The starting design is a 92-residue minibinder with four helices, and the model cannot place it on its target with any confidence. That target is the small heat shock protein (sHSP) domain of the major egg antigen of Schistosoma mansoni. All structures and binding outcomes here come from computation, not measurement.

Target sequence: AKGVHGLSYVDDGSGGKRLHVEVAVDPVYKPEDLFVNVDSNRVVVSGRHHKQKSDQHGRSSSFAEFSQSYAIPETVDPLSVSAQVVGNTLVLEAPLEKQHAITH

Starting binder sequence: SEYARALIRRLREILEEARGRGSPRLQDLRDQLIDILDRLDASDSPAEIARLKREFERVRDQYYAELRKEPNPDPNLAVQENFIFEAYMREQ

Here is the predicted structure of the unmutated complex.
Amino acid sequence: AKGVHGLSYVDDGSGGKRLHVEVAVDPVYKPEDLFVNVDSNRVVVSGRHHKQKSDQHGRSSSFAEFSQSYAIPETVDPLSVSAQVVGNTLVLEAPLEKQHAITH
Amino acid sequence: SEYARALIRRLREILEEARGRGSPRLQDLRDQLIDILDRLDASDSPAEIARLKREFERVRDQYYAELRKEPNPDPNLAVQENFIFEAYMREQ
Repeated sequence: AKGVHGLSYVDDGSGGKRLHVEVAVDPVYKPEDLFVNVDSNRVVVSGRHHKQKSDQHGRSSSFAEFSQSYAIPETVDPLSVSAQVVGNTLVLEAPLEKQHAITH
Repeated sequence: SEYARALIRRLREILEEARGRGSPRLQDLRDQLIDILDRLDASDSPAEIARLKREFERVRDQYYAELRKEPNPDPNLAVQENFIFEAYMREQ
């Protein structure tokens, strides 16, 4: 894969290509804080982290969130999208065409 | 570990959001997955956890096969479920 961040296309070894997206994620976000949403022409990665301590107007309370969107071809089957976290990077992959998406 | 349990609970929440959707068989398989996650959350036995993970994988395969038969599946739930499950399995 190329590019530490963002969207790229990589060969799948059989003449086709795969969508490859790398999203650098602040370590404050654990996998349970992350959301991956896919529709026919984009993928959205978002996260929300809220930490609170006993303080009425607390500097001990913290809130972080982000959202990033990537355009994807309509040929991508949303059910074929996989996602995993490697270190502090969220990696998304999908076949670009349905004829390459048969799992076995 | 406490992190693994957080992932189990998150996965359970994702499946619960789909409650009532799909064919009766899809709903039954989803209920089975939720039950297995509840048992995983409650267990401290490594042998029991290993068995439950294998059972979860078998039921999940049936669930995804059934999901591909749905006329209008919700891919966002499937992608999110797979993401959290993979994170949980990697926690090993």

## Round 1: a loop and helix 4

P73W/N76Q/V79F enlarges the binder's loop residue Pro73 and its helix 4 residues Asn76 and Val79, none of which has an assignable contact. Predicted binding is reduced, and the starting design remains the current lead. The variant's placement is also uncertain, so contacts cannot explain the loss.

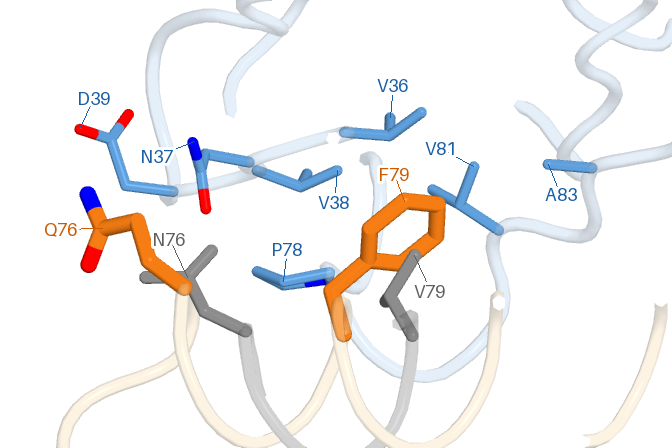
V79F and N76Q near target Val36, Asn37, Val38 and Pro78, with old side chains gray, new ones orange and target residues blue. Each close-up shows one of several predicted models, with close polar atoms joined by dashes; some don't hold up in repeat predictions, and the text doesn't count them.

## Round 2: helices 1 and 4

A6R/R90F adds a positive charge to binder helix 1 and trades one in helix 4 for an aromatic ring. Neither old residue has a known partner. Predicted affinity probably decreases, and the edits are dropped with no reliable pose to interpret.

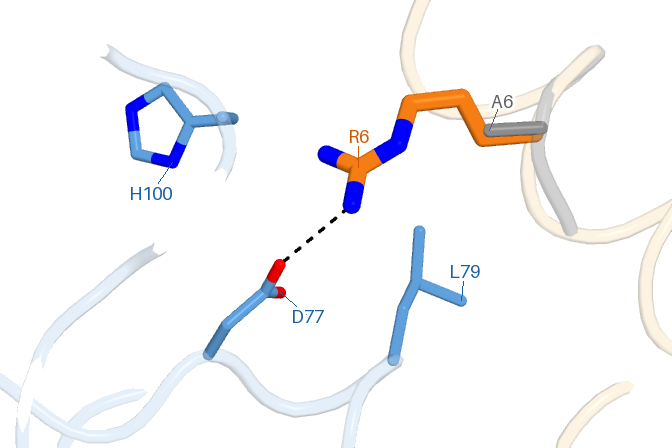
A6R near target Asp77, Leu79 and His100, with the old binder laid onto the new pose.

## Round 3: replacing acids

D31R/L77F/E86N removes acids from binder helices 2 and 4 and enlarges binder Leu77, all without established contacts. Predicted binding is essentially unchanged. The binder still has no definite seat, and the current lead stays.

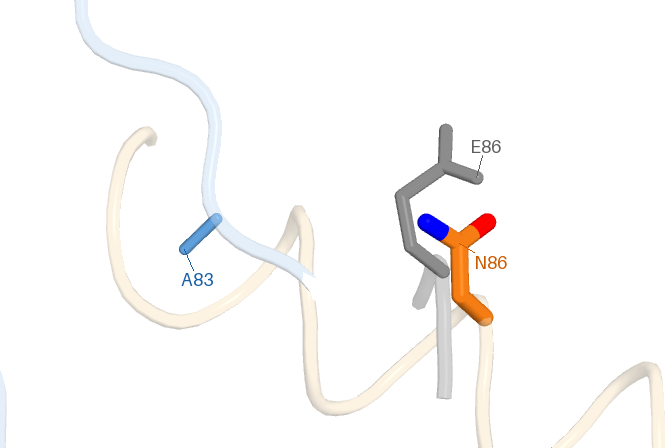
E86N beside target Ala83.

## Round 4: adding charges

Y3R/N76D puts opposite charges in place of binder Tyr3, in helix 1, and Asn76, whose partners are undefined. The pair is expected to hurt binding and is not kept. No dependable structure shows why.

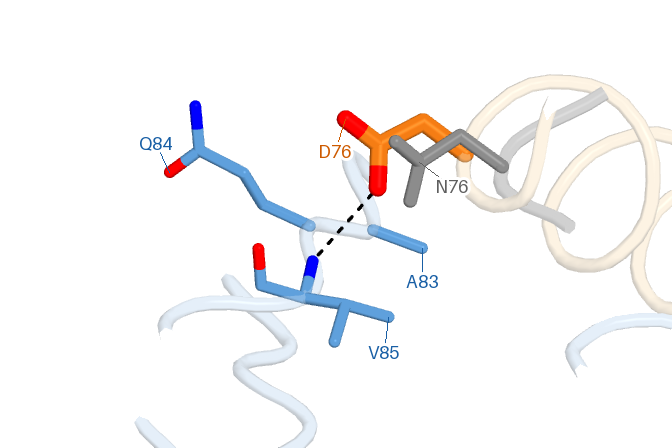
N76D near target Ala83, Gln84 and Val85, with the old binder superposed on the new pose.

## Round 5: redistributing aromatic rings

Y3R/R60F/F83A takes rings from binder helices 1 and 4 and adds one to helix 3, again at positions with unknown contacts. By the model, this variant is less likely to bind. Its pose stays unresolved, and it is set aside.

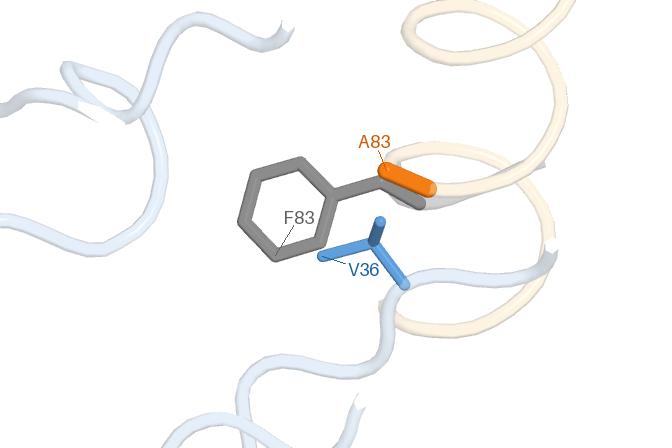
F83A near target Val36, with the old binder laid onto the new pose.

## Round 6: a more hydrophobic helix 4

N76W/F83L/E86F makes the binder's polar Asn76 and Glu86 aromatic and trims Phe83; none has a defined partner. Predicted affinity decreases, so the current lead stands. The added hydrophobic surface brings no convincing placement.

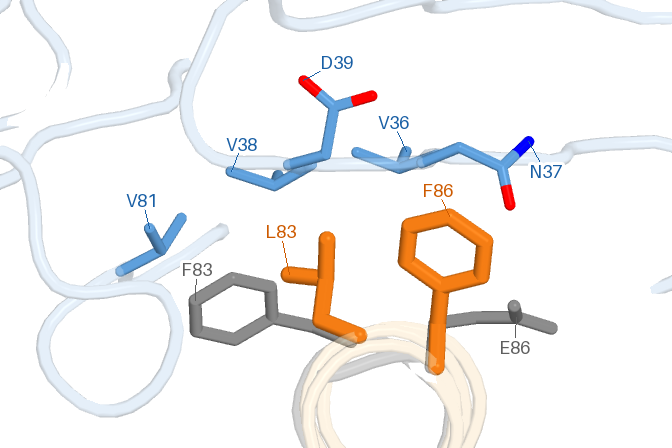
F83L and E86F near target Val36, Val38 and Val81, with the old binder superposed on the new pose.

## Round 7: positions 75, 76 and 83

P75M/N76F/F83L combines the same trim with bulky replacements for binder Pro75 and Asn76, whose contacts are likewise unknown. The set is expected to reduce affinity and is discarded. The pose is too uncertain to suggest a cause.

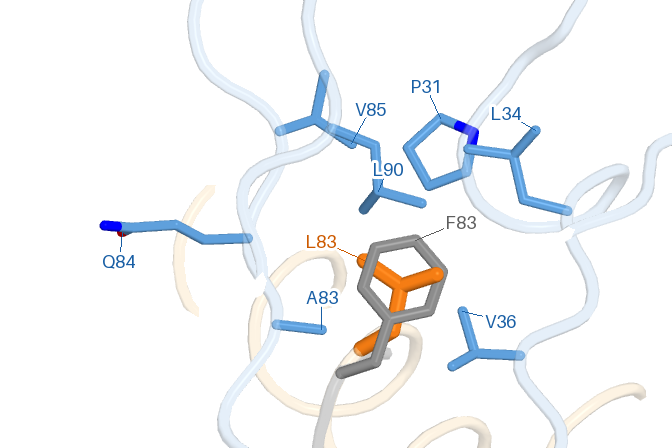
F83L among target Pro31, Leu34, Ala83 and Val85.

## Round 8: positions 75, 83 and 90

P75L/F83A/R90E replaces a proline, removes a ring and reverses a charge along binder helix 4, where no contacts are yet established. Predicted binding is reduced, with no trustworthy pose to account for it. The starting design is still the current lead.

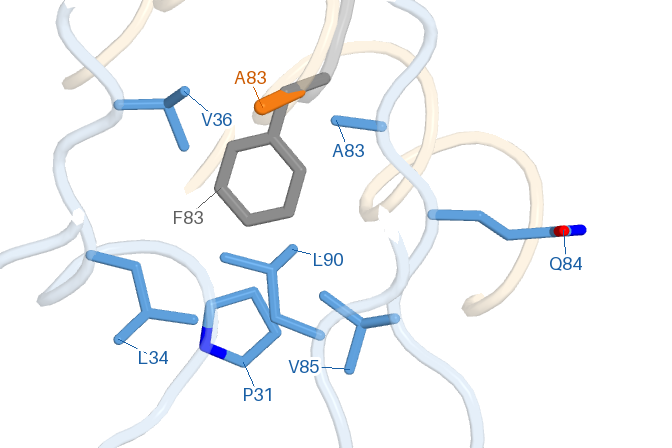
F83A among target Pro31, Leu34, Val85 and Leu90.

## Round 9: positions 3, 6 and 76

Y3M/A6H/N76W alters binder Tyr3, Ala6 and Asn76, all lacking known partners. Predicted affinity stays about level. The placement remains doubtful, and the edits are not carried forward.

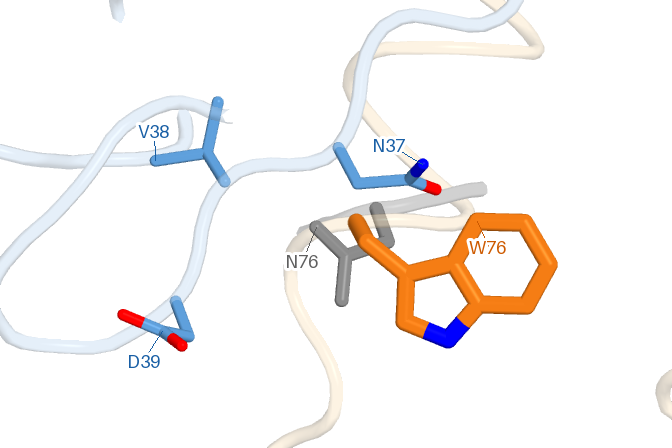
N76W beside target Asn37, Val38 and Asp39.

## Round 10: positions 3, 79 and 86

Y3H/V79I/E86N gives binder Tyr3 a smaller ring, lengthens Val79 by a carbon and replaces Glu86 with a shorter, neutral amide. None of the old residues has an assigned contact. Predicted binding is improved, and this variant becomes the current lead.

A credible pose now appears. Binder Ile79 nestles among target Val36, Val38, Pro78 and Val81, a nonpolar patch suited to a branched aliphatic side chain. Binder Asn86 hydrogen-bonds to the backbone of target Ala83, while binder His3 lies against target Lys30 and hydrogen-bonds to target Glu32. Packing and polar bonds may together fix the orientation, but no edit can be credited alone; E86N also appears in round 3 without a net gain.

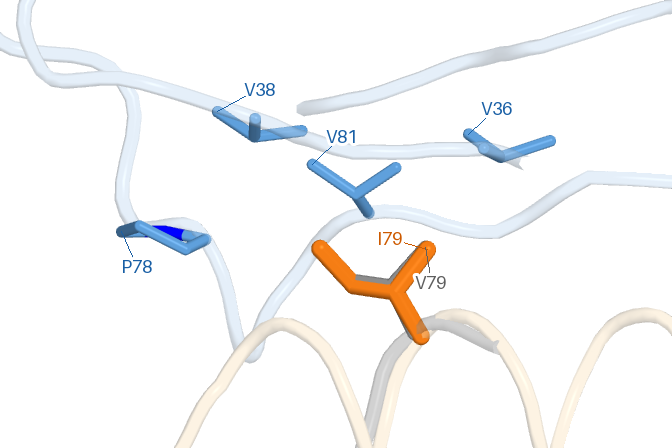
V79I among target Val36, Val38, Pro78 and Val81.

## Round 11: positions 6, 80 and 83

The edits are A6R/Q80V/F83M. Binder Ala6 only grazes target Glu32. Binder Gln80 hydrogen-bonds to the backbone of target Leu34 and Val36 and rests on Phe35, while binder Phe83 covers target Pro31, Leu34, Ala83, Gln84, Val85 and Leu90.

Predicted affinity decreases, and the current lead is retained. The variant loses its defined pose, plausibly because a valine side chain cannot bond to a strand's backbone as glutamine's amide does. The other edits may contribute.

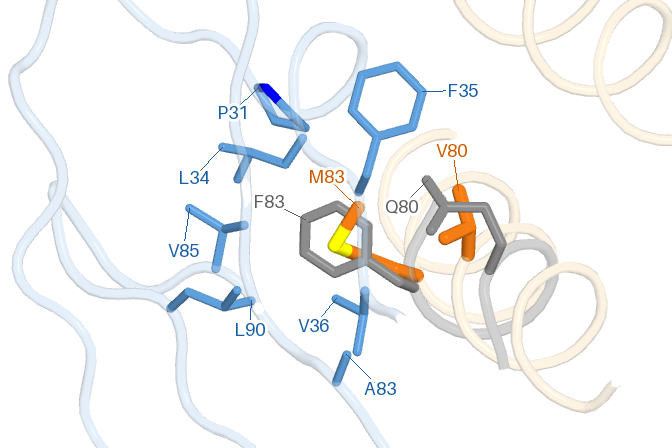
F83M and Q80V near target Pro31, Leu34, Phe35 and Val36.

## Round 12: positions 83, 90 and 91

F83L/R90Q/E91A shrinks binder Phe83, with its broad footprint around target Leu34 and Val85, and removes two charges. Binder Arg90 just brushes target Gln84 and Val85, and the binder's loop residue Glu91 has no lasting contact.

Predicted binding is greatly improved, and all three edits enter the current lead. Binder Leu83 touches only target Leu34 and Ala83, while binder Gln90 and Ala91 stay as peripheral as their predecessors. Elsewhere, binder His3 loses its bond to target Glu32, and binder Ile79 leaves target Pro78. These sparser contacts do not explain the gain. Leucine may let the helix sit more comfortably, although F83L also occurs in the losing combinations of rounds 6 and 7, so any benefit depends on context.

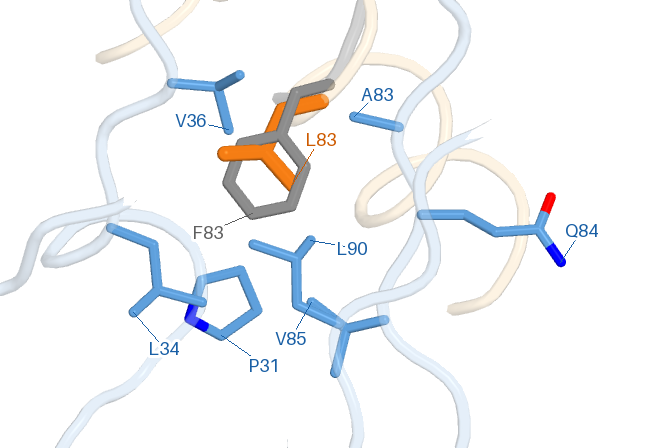
F83L with target Pro31, Leu34, Ala83, Val85 and Leu90.

## Round 13: positions 75 and 88

P75A/Y88L changes binder Pro75, which leans on target Pro78 and Leu79, and binder Tyr88, which has no persistent contact. The pair is expected to enhance affinity and joins the current lead.

Binder Ala75 keeps the same partners, Leu88 stays off the interface, and Ile79 regains contact with target Pro78. Alanine may let this part of helix 4 settle against the target, though an indirect effect of Y88L is also possible.

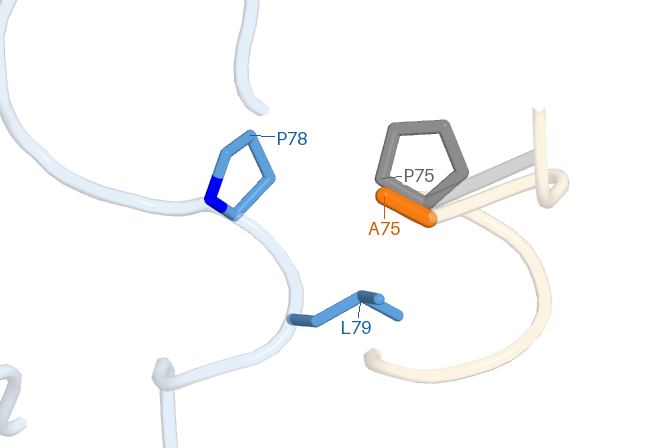
P75A beside target Pro78 and Leu79.

## Round 14: positions 3, 80 and 86

H3R/Q80V/N86Q replaces three polar binder residues. His3 lightly touches target Lys30, Pro31 and Glu32. Gln80 bonds to the backbone of target Leu34 and Val36, and Asn86 bonds to that of target Ala83 while resting against target Gln84.

Predicted affinity decreases sharply, leaving the current lead in place. The model can no longer seat the binder reliably. Both variants carrying Q80V lose the pose, which suggests that binder Gln80 is an anchor. The longer amide at position 86 may also misalign a backbone bond.

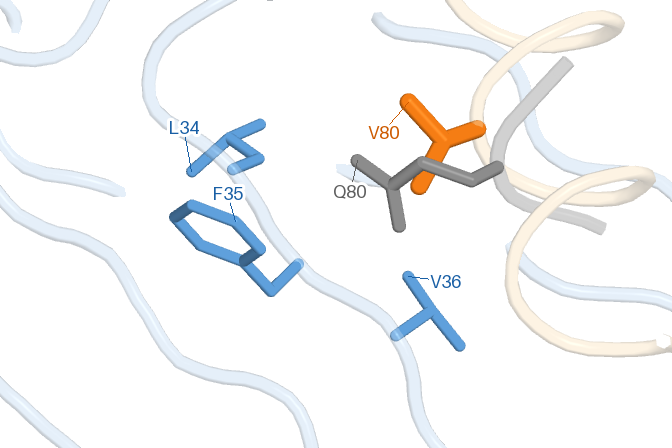
Q80V beside target Leu34, Phe35 and Val36.

## Round 15: positions 7, 10 and 83

L7M/R10Y/L83Y changes binder Leu7 and Arg10, both against target Glu32, and binder Leu83, against target Leu34 and Ala83. By the model, the variant is far less likely to bind, and it is not kept.

Binder Tyr83 hydrogen-bonds to the backbone of target Pro31 and spreads over target Pro31, Leu34, Ala83, Val85 and Leu90. Binder Met7 and Ile84 also meet target Pro31, Tyr10 stays on target Glu32, and Asn86 loses its packing against target Gln84. The bulky ring may displace helix 4, or removing arginine may cost an attraction to target Glu32. A wider footprint does not ensure better predicted binding.

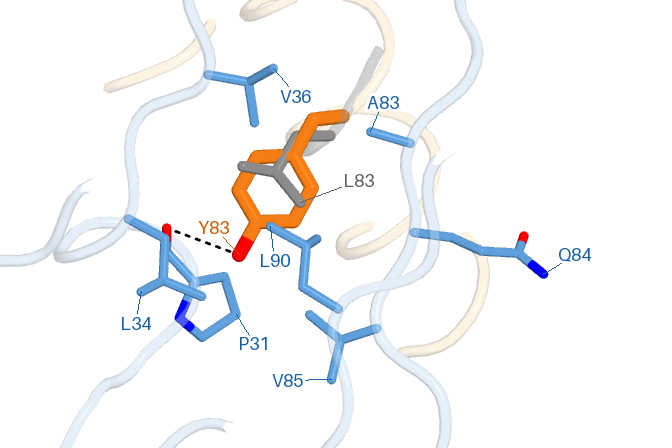
L83Y among target Pro31, Leu34, Ala83, Val85 and Leu90.

## Round 16: helix 2

P24R/L33M alters binder Pro24 and Leu33, neither in steady contact with the target. Predicted binding is about the same, and the current lead stays. The new residues also remain off the interface. Binder Ile84 gains target Glu32 while binder Ile79 loses target Pro78, apparently with little net effect.

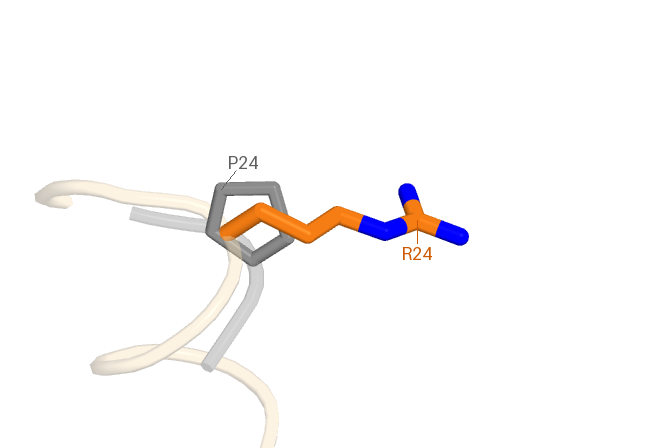
P24R, with no target residue close enough to be drawn.

## What the target favors

The best design comes from round 13 and carries Y3H/P75A/V79I/F83L/E86N/Y88L/R90Q/E91A. Its predicted binding is greatly improved over the start, with moderate confidence in the modelled interface.

Final binder sequence: SEHARALIRRLREILEEARGRGSPRLQDLRDQLIDILDRLDASDSPAEIARLKREFERVRDQYYAELRKEPNPDANLAIQENLIFNALMQAQ

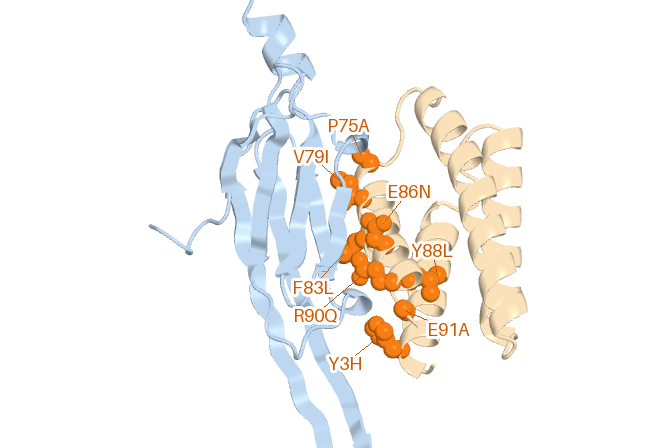
The whole final complex, with the target pale blue, the binder pale orange and side chains that differ from the start as orange spheres.

The predictions favor an interface carried by binder helix 4, with modestly sized aliphatic side chains on nonpolar patches. Ala75 meets target Pro78 and Leu79, Ile79 fills the patch around target Val36 and Val38, Leu83 meets target Leu34 and Ala83, and Ala87 rests on target Pro31. Between them, binder amides hydrogen-bond to the backbone of the target's strands: Asn76 to Val38, Gln80 to Leu34 and Val36, and Asn82 and Asn86 to Ala83.

At the margins, binder Arg68 forms a salt bridge with target Asp77 and bonds to the backbone of target Leu79, a residue that binder Pro73 also touches. Binder Leu7 and Arg10 lie against target Glu32.

Because every edit comes in a group, advice on single positions is inference. The predictions favor keeping the amides, especially Gln80, together with isoleucine at 79 and leucine at 83. They disfavor combinations that put valine at 80, or that place tyrosine at 83 while replacing Leu7 and Arg10.